# Tuning an antibody against ribosome-binding factor A

The target is ribosome-binding factor A from the Patescibacteria group: MFSRIDRLNELLKREIGEILLKEEDFDRDILVTITEVDVSGDLSEAKVFVSVMPANRRQEIMRSLNSDIYEIQKMLDRKLNIKKVPKIIFYEEKRVEEAGRIEELISKIHKDDS

The starting binder is an antibody Fv: VH: QVQLVQSGAEVKKPGSSVKVSCKASGGTLSYGAVSWVRQAPGQGLEWMGWIFVAAGLTNYAQKFQGRVIITADESSNTAYMELNSLKSEDTAVYYCAKAPNPYDSDDDVDVGPAFNIWGQGTMVTVSS VL: DIVLTQTPLSLPVSLGDQASISCRSSQSLLDDDGDTTLHWYLQKPGQSPKLLIYKVSNRFSGVPDRFSGSGSGTDFTLKISRVEAEDLGVYFCSQDLKDSPYTFGAGTKLELK

The two are predicted to dock like this:
């Protein structure tokens, strides 16, 4: 059974993802994905981890999200329509990027051995 | 049109529990908080707590903390309020009331958490 | 908790009269989004409450324009320009300010003289 926090994390992930798809104007070649939401124990804040591909567009997209964060929060508040919605904070998700870098480095090591 | 239909009147003895249901039709309970509000005979309105059904998130008034349990069953579109350790002063009409669902009809989403839809009420009488 | 004080508690009227009901809050109801979270409900005899006015002055869907709300900060007023028989009942103000429990005024009974 999911805890109340787990259910809220999944709900926020879905609803924020929907807001970003409908309201943000990202280039077609950029994939922006919410990978995880982590609501604080007191429900005051929600860390929203964002993956951006290709990685060279990540800083641009993160700046755009942070520039729009107040409006994104307002849309989220209206969608949930409860007295207190956690304040969202966007974080970079780097785990996929790090796995790919490690695989690339391993590939270069194998080429040198051959 | 969204409607809330509550379960029927109940007569209870002190120390027992009551569970009142609130079934929605014409819209989902999943968004917009569902509150429980009671009204003792000849008295005003008293908020007891709410549930946000989509996340199972609840909040209870301090007075009822530890005695009230608010739940929901999304598959039957029904919210429930259980009040334990009943006393004679718990004799009241119990209402469910709903804040707007922004995905329902053209109801004004700017209403916010005000209660735009109320159930018909459930009389609970606690007598020895 | 935020206390809402309604006056008068009983308001006898004749049909066609203007009626005025006051609600005073123990603190400002202005939230950090710029909304003032004061609402009015009407409960007719034998019925559940129904939303009448939200956020001080906005009439809910289907509410006649003879109803108007006004006020700011802590002082709010509901006015009925010409009372009709269907307007009789008990009027409650309520508030839903963030981080506070919902509270209601004690009610004002609008009744025939």
């Amino acid at each position: 059974m999911f805890s109340r926090i787990d259910r809220l994390n999944e709900l926020l992930k879905r609803e924020i993802g929907e807001i970003l798809l409908k309201e943000e104007d990202f280039d077609r070649d950029i994939l922006v994905t919410i990978t995880e939401v982590d609501v604080s124990g007191d429900l005051s804040e929600a860390k929203v981890f964002v993956s951006v591909m290709p990685a060279n567009r990540r800083q641009e997209i993160m700046r755009s999200l942070n520039s729009d964060i107040y409006e994104i929060q307002k849309m989220l508040d209206r969608k949930l329509n409860i007295k207190k919605v956690p304040k969202i904070i966007f974080y970079e998700e780097k785990r996929v990027e790090e796995a790919g870098r490690i695989e690339e480095l391993i590939s270069k090591i194998h080429k040198d051995d051959s | 049109q969204v409607q809330l239909v509550q379960s029927g009147a109940e007569v209870k003895k002190p120390g027992s529990s009551v569970k009142v249901s609130c079934k929605a039709s014409g819209g989902t309970l999943s968004y917009g908080a569902v509150s429980w509000v009671r009204q003792a005979p000849g008295q005003g309105l008293e908020w007891m707590g709410w549930i946000f059904v989509a996340a199972g998130l609840t909040n209870y008034a301090q007075k009822f903390q530890g005695r009230v349990i608010i739940t929901a069953d999304e598959s039957s579109n029904t919210a429930y309020m259980e009040l334990n350790s009943l006393k004679s002063e718990d004799t009241a009409v119990y209402y469910c009331a709903k804040a707007p669902n922004p995905y329902d009809s053209d109801d004004d989403v700017d209403v916010g958490p005000a209660f735009n839809i109320w159930g018909q009420g459930t009389m609970v009488t606690v007598s020895s | 908790d935020i206390v809402l004080t309604q006056t008068p508690l009983s308001l006898p009227v004749s049909l066609g009269d203007q009626a005025s009901i006051s609600c005073r809050s123990s603190q400002s109801l202005l939230d950090d989004d710029g909304d003032t979270t004061l609402h009015w409900y009407l409960q007719k005899p034998g019925q559940s409450p129904k939303l009448l006015i939200y956020k001080v002055s906005n009439r809910f869907s289907g509410v006649p324009d003879r109803f108007s709300g006004s006020g700011s900060g802590t002082d709010f007023t509901l006015k009925i320009s010409r009372v009709e028989a269907e307007d009789l009942g008990v009027y409650f103000c309520s508030q839903d300010l963030k981080d506070s429990p919902y509270t209601f005024g004690a009610g004002t009974k609008l009744e025939l003289k």

Binder residues carry H: for the heavy chain or L: for the light chain, and target residues have no prefix. Numbering runs sequentially along each chain rather than following an antibody scheme.

The site mixes hydrophobic side chains with positive charges. The heavy chain's CDR-H1 and CDR-H2 loops cover Leu8, Leu11 and Leu80 on the target's helices, while CDR-H3 meets Lys79 and Asn81. The light chain's CDR-L3 faces Lys83 and Lys84 in a target loop.

All structures and binding effects here are computed from models, not measured. Each step alters the best design so far, called the template.

## Step 1: H:V53P

How would binding shift if the binder took on H:V53P?

Result: It is predicted to weaken.

H:Val53 in CDR-H2 only grazes Arg7, yet with proline there the binder cannot be placed reliably. Proline restricts the backbone and removes its amide hydrogen, which may distort the loop. The template keeps valine.

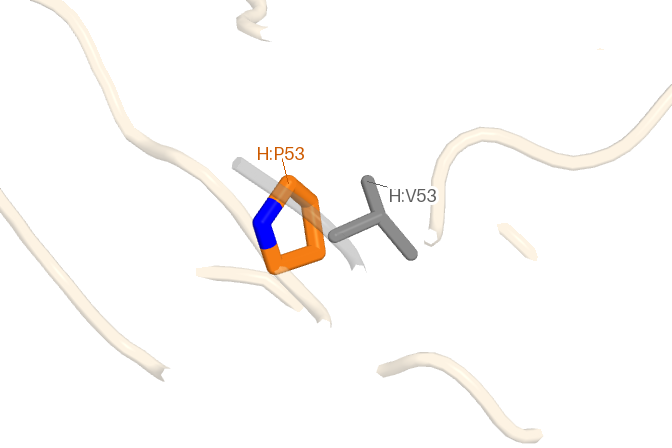
H:V53P has no target residue near enough to draw; close-ups show the old side chain in gray, the new in orange and target residues in blue. The close-ups each come from a single predicted structure, whose polar contacts are dashed; the text goes by what most predictions agree on, which may be fewer bonds.

## Step 2: H:A55I

Is H:A55I worth synthesizing for tighter binding?

Result: No, it is expected to bind worse.

H:Ala55 in CDR-H2 rests against Leu8. Isoleucine offers more hydrophobic surface, but the variant gives no dependable complex. A branched side chain may be too bulky here, and alanine stays.

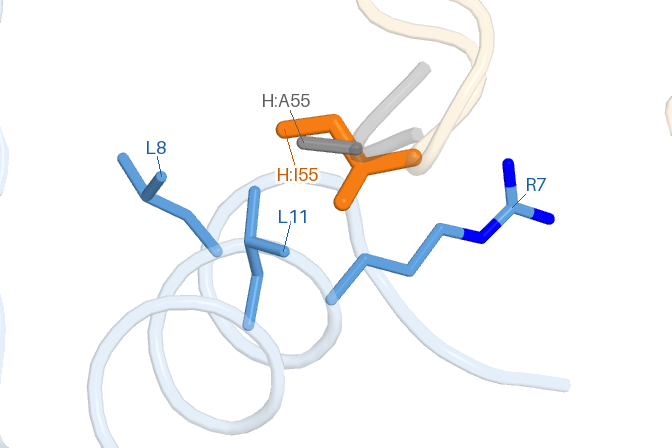
H:A55I beside Arg7, Leu8 and Leu11.

## Step 3: L:D96I and L:K98D

Would L:D96I with L:K98D tighten or loosen the grip on the target?

Result: Loosen it, according to the prediction.

Both original CDR-L3 residues lightly touch Lys83, and their replacements' contacts are uncertain. Removing an acid near that lysine could be costly even with another added close by, but the two effects cannot be separated. Neither substitution is kept.

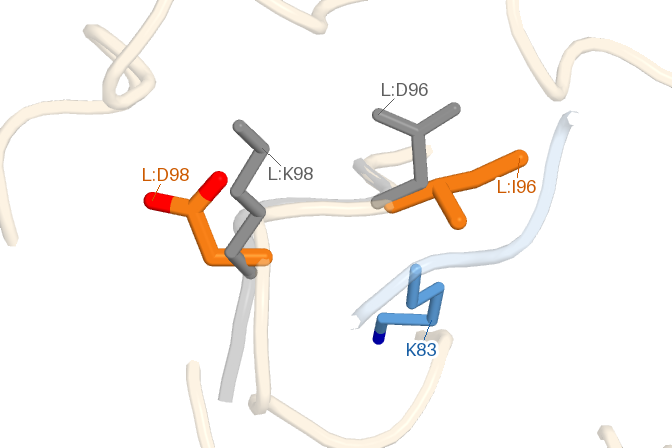
L:D96I and L:K98D near Lys83, with the variant laid onto the template's pose.

## Step 4: H:Y31N and H:A33S

What is the expected effect of H:Y31N with H:A33S?

Result: The pair is expected to diminish binding.

In CDR-H1, H:Tyr31 lies against Leu11, Glu15 and Leu80 and hydrogen-bonds to Arg14 and Glu15. H:Ala33 just brushes Asn81 and Ile82. The variant has no clear placement and is dropped. The lost ring is a plausible cause, though this step does not isolate it.

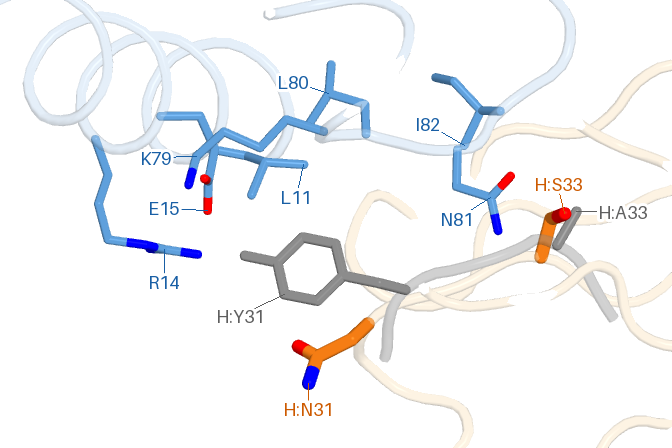
H:Y31N and H:A33S with Leu11, Arg14, Glu15 and Lys79 through Ile82.

## Step 5: H:A99G

Weaker or stronger: the binder with H:A99G?

Result: Weaker, as modelled.

H:Ala99 in CDR-H3 hardly reaches Asn81, so its contacts do not explain the decline. Glycine may make the loop too flexible, but there is no trustworthy structure to check. Alanine remains.

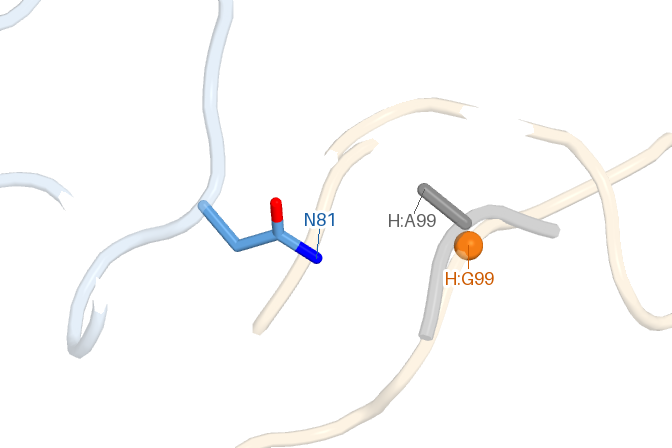
H:A99G next to Asn81.

## Step 6: H:Y31N

What does H:Y31N alone do to complex formation?

Result: Complex formation is predicted to be disfavoured.

This isolates one substitution from step 4, and the binding geometry is again uncertain. Asparagine can form hydrogen bonds, but probably lacks the reach and surface to cover Leu11 and Leu80 while engaging Glu15. The template retains tyrosine.

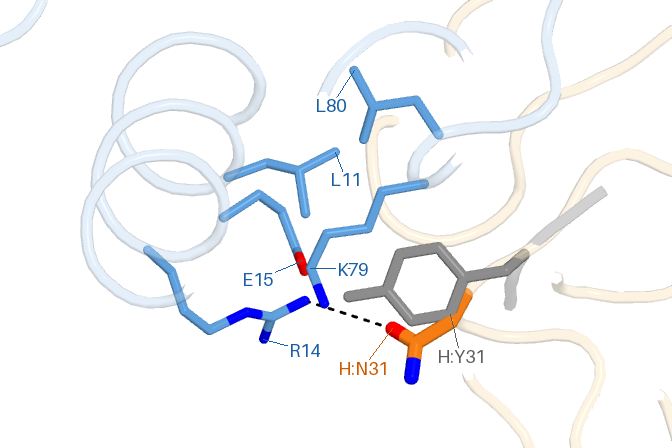
H:Y31N among Leu11, Arg14, Glu15, Lys79 and Leu80.

## Step 7: L:P101M

How would binding respond to L:P101M?

Result: It is predicted to weaken.

L:Pro101 makes only glancing contact with Lys83, and the methionine variant cannot be positioned with confidence. Proline, which stays, may matter mainly for holding CDR-L3 in shape.

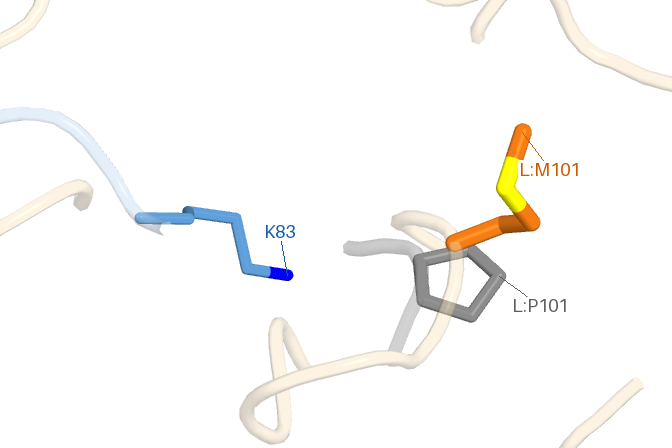
L:P101M beside Lys83.

## Step 8: L:D96E and L:K98N

Is a variant with L:D96E and L:K98N worth making for tighter binding?

Result: No, its predicted binding is worse.

At the fringe of Lys83, this pair lengthens an acid and removes a positive charge. Both seem reasonable beside a lysine, yet no reliable complex emerges, so charge alone does not explain the outcome. The template is unchanged.

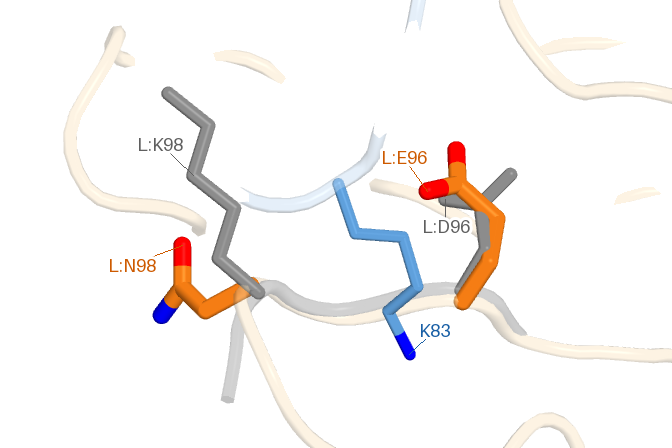
L:D96E and L:K98N near Lys83, with the variant overlaid on the template's pose.

## Step 9: H:G56D and H:A99H

Would H:G56D with H:A99H tighten or loosen the grip?

Result: The pair is expected to loosen it.

H:Gly56 in CDR-H2 skims Arg4 and Arg7, while H:Ala99 sits at the edge of Asn81. Aspartate could complement the arginines, but the turn may need glycine's flexibility, or histidine may crowd CDR-H3. The modelled complex is too uncertain to tell, and both substitutions are discarded.

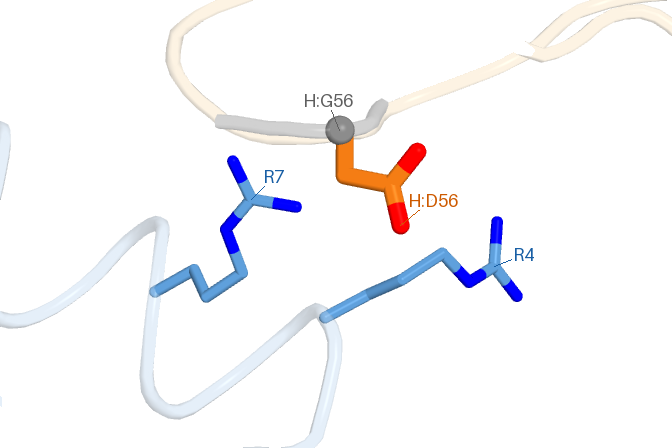
H:G56D near Arg4 and Arg7, with the variant laid onto the template's pose.

## Step 10: H:Y31N and L:S100A

What effect should H:Y31N with L:S100A have?

Result: Binding is expected to diminish.

L:Ser100 in CDR-L3 hydrogen-bonds to Lys83 through its backbone, which alanine could also do in principle, though the variant's contacts are unresolved. H:Y31N is already unfavourable alone, so this says little about L:S100A. Neither carries forward.

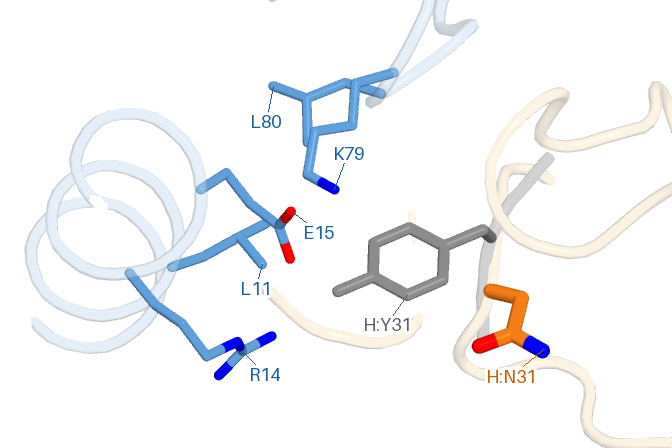
H:Y31N with Leu11, Arg14, Glu15, Lys79 and Leu80.

## Step 11: L:D99E

Weaker or stronger: the binder with L:D99E?

Result: Much stronger, by prediction.

L:Asp99 in CDR-L3 forms a salt bridge with Lys84. Glutamate, one methylene longer, instead lies against both Lys83 and Lys84. Nearby, L:Asp96 gains a salt bridge and a backbone hydrogen bond to Lys83, while L:Leu97 and L:Ser100 lose their backbone bonds to it.

The extra length seems to let the loop seat Lys83 against a complementary charge. L:D99E joins the template.

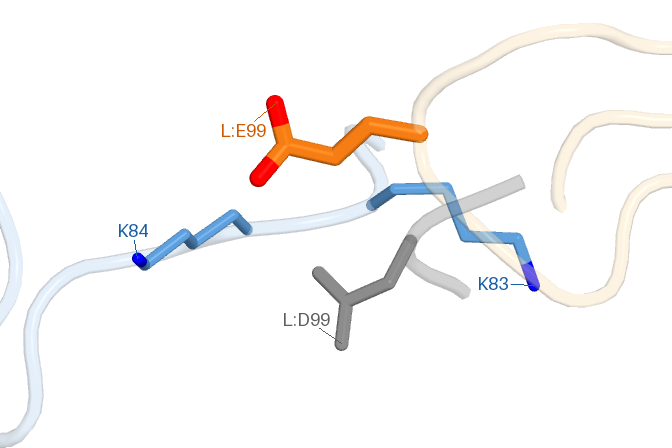
L:D99E with Lys83 and Lys84, the old binder laid onto the new pose.

## Step 12: H:P100T

How does H:P100T affect complex formation?

Result: Complex formation is predicted to be favoured.

H:Pro100 in CDR-H3 makes a backbone hydrogen bond to Asn81, which threonine scarcely touches. Its neighbours take over: H:Asn101 hydrogen-bonds to the backbone of Lys79, and both H:Asn101 and H:Pro102 settle against Asn81. Elsewhere, H:Tyr31 loses its Leu11 contact and Arg14 bond, and H:Val53 loses a backbone bond to Arg7.

Removing proline's constraint may let CDR-H3 fit well enough to outweigh those losses. H:P100T carries forward.

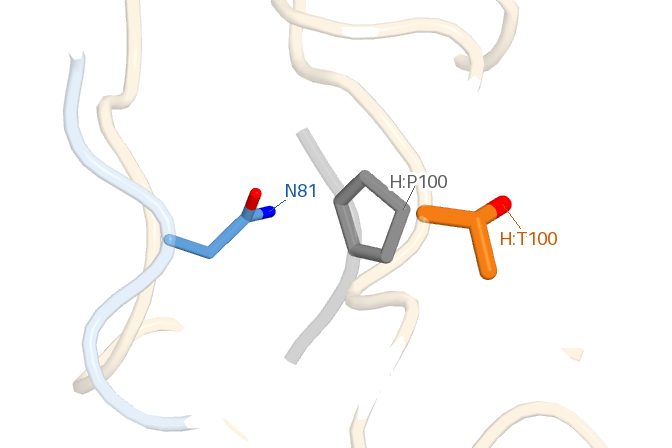
H:P100T beside Asn81.

## Step 13: H:A33Y and H:Y103E

How would binding shift with H:A33Y and H:Y103E together?

Result: It is predicted to strengthen.

Where H:Ala33 hardly reaches the target, tyrosine presses against Ile82 and Lys83 and hydrogen-bonds to the Lys83 backbone. In CDR-H3, H:Tyr103 contacts Arg78 and Lys79. Glutamate keeps only the Lys79 contact, though its charge may suit this basic patch.

H:Asn101 trades its Lys79 bond and Asn81 packing for a hydrogen bond to Asn81, and L:Asp96 adds packing against Lys83. Both substitutions enter the template, and neither can be credited alone.

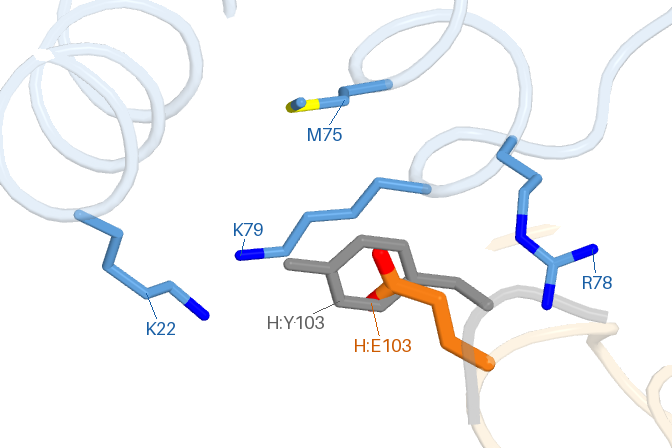
H:Y103E with Lys22, Met75, Arg78 and Lys79.

## Step 14: H:P102I

Is H:P102I worth synthesizing if the goal is tighter binding?

Result: Probably not; predicted binding is about the same.

H:Pro102 in CDR-H3 touches Arg78 and Asn81 and bonds to Arg78 through its backbone. Isoleucine retains only the Arg78 packing, and H:Asn101 loses its Asn81 bond.

In CDR-H2, H:Ala54 exchanges Leu11 packing for a backbone bond to Arg14, H:Ala55 moves from Leu8 to Leu11, and H:Leu57 meets Arg7. The gains and losses appear to cancel, and proline stays.

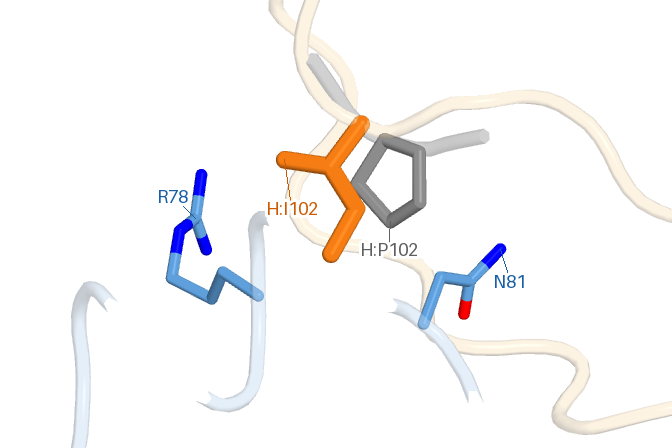
H:P102I beside Arg78 and Asn81.

## Step 15: L:D96Y

Would L:D96Y tighten or loosen the grip?

Result: Loosen it, in the model.

L:Asp96 holds Lys83 through a salt bridge, a backbone hydrogen bond and packing. Tyrosine makes no lasting target contact. L:Asp31 picks up a salt bridge to Lys83, but apparently does not make up for the loss. The template keeps L:Asp96.

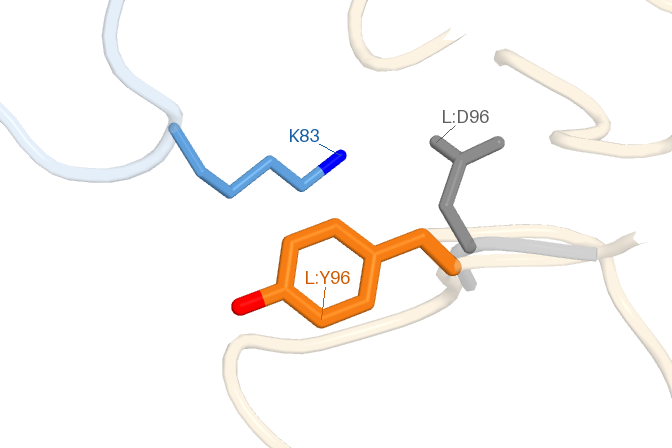
L:D96Y near Lys83.

## Step 16: H:A54I

What is the expected effect of H:A54I?

Result: It is expected to diminish binding.

Alanine and isoleucine both contact Leu11 from CDR-H2. With isoleucine, H:Gly56 gains a backbone bond to Arg7, H:Leu57 replaces H:Ala55 against Leu8, and L:Glu99 loses its packing with Lys84. The added bulk may nudge the binder out of its better fit, and the substitution is not kept.

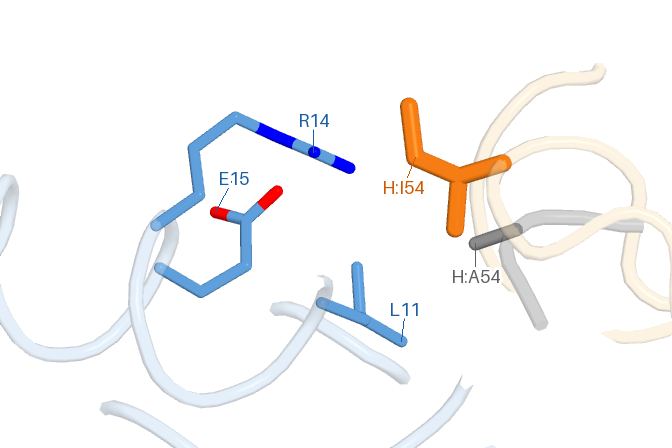
H:A54I with Leu11, Arg14 and Glu15.

## What this target wants from a binder

The best design combines L:D99E, H:P100T, H:A33Y and H:Y103E. It is predicted to bind far better than the starting antibody, with a confidently modelled interface.

Its sequence is: VH: QVQLVQSGAEVKKPGSSVKVSCKASGGTLSYGYVSWVRQAPGQGLEWMGWIFVAAGLTNYAQKFQGRVIITADESSNTAYMELNSLKSEDTAVYYCAKATNPEDSDDDVDVGPAFNIWGQGTMVTVSS VL: DIVLTQTPLSLPVSLGDQASISCRSSQSLLDDDGDTTLHWYLQKPGQSPKLLIYKVSNRFSGVPDRFSGSGSGTDFTLKISRVEAEDLGVYFCSQDLKESPYTFGAGTKLELK

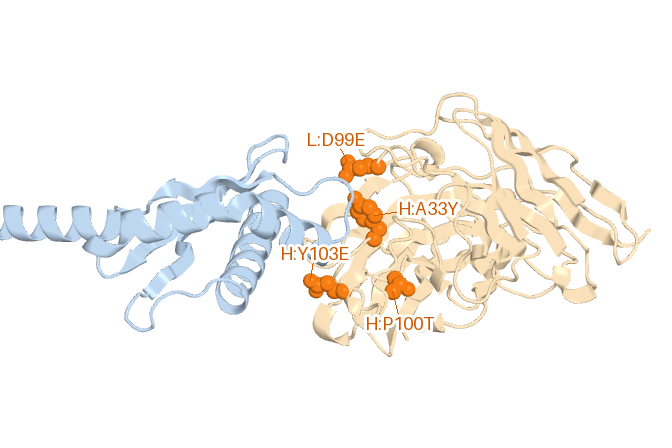
The final complex, with the target pale blue, the binder pale orange and side chains that differ from the start as orange spheres.

At Lys83 and Lys84, the predictions favour precisely placed acids: L:Asp96 to pair with Lys83, and the longer L:Glu99 to lie against both lysines.

Around Arg78, Lys79 and Asn81, they favour threonine over proline at H:100, with H:Asn101 and H:Pro102 making the contacts and H:Asp108 forming a salt bridge to Arg78. Isoleucine is tolerated at H:102. H:Tyr33, reaching Ile82 and Lys83, and H:Glu103, beside Lys79, are supported as a pair.

On the hydrophobic patch, the predictions favour keeping H:Tyr31 against Glu15 and Leu80, and small side chains at H:54 and H:55. The aromatic H:Phe52, never varied, covers Leu11, Leu80 and Ile82.

They argue against isoleucine at H:54 or H:55, asparagine at H:31 and tyrosine at L:96. They also disfavour H:V53P, H:A99G and L:P101M, which suggests that residues with little target contact can still matter by shaping the loops.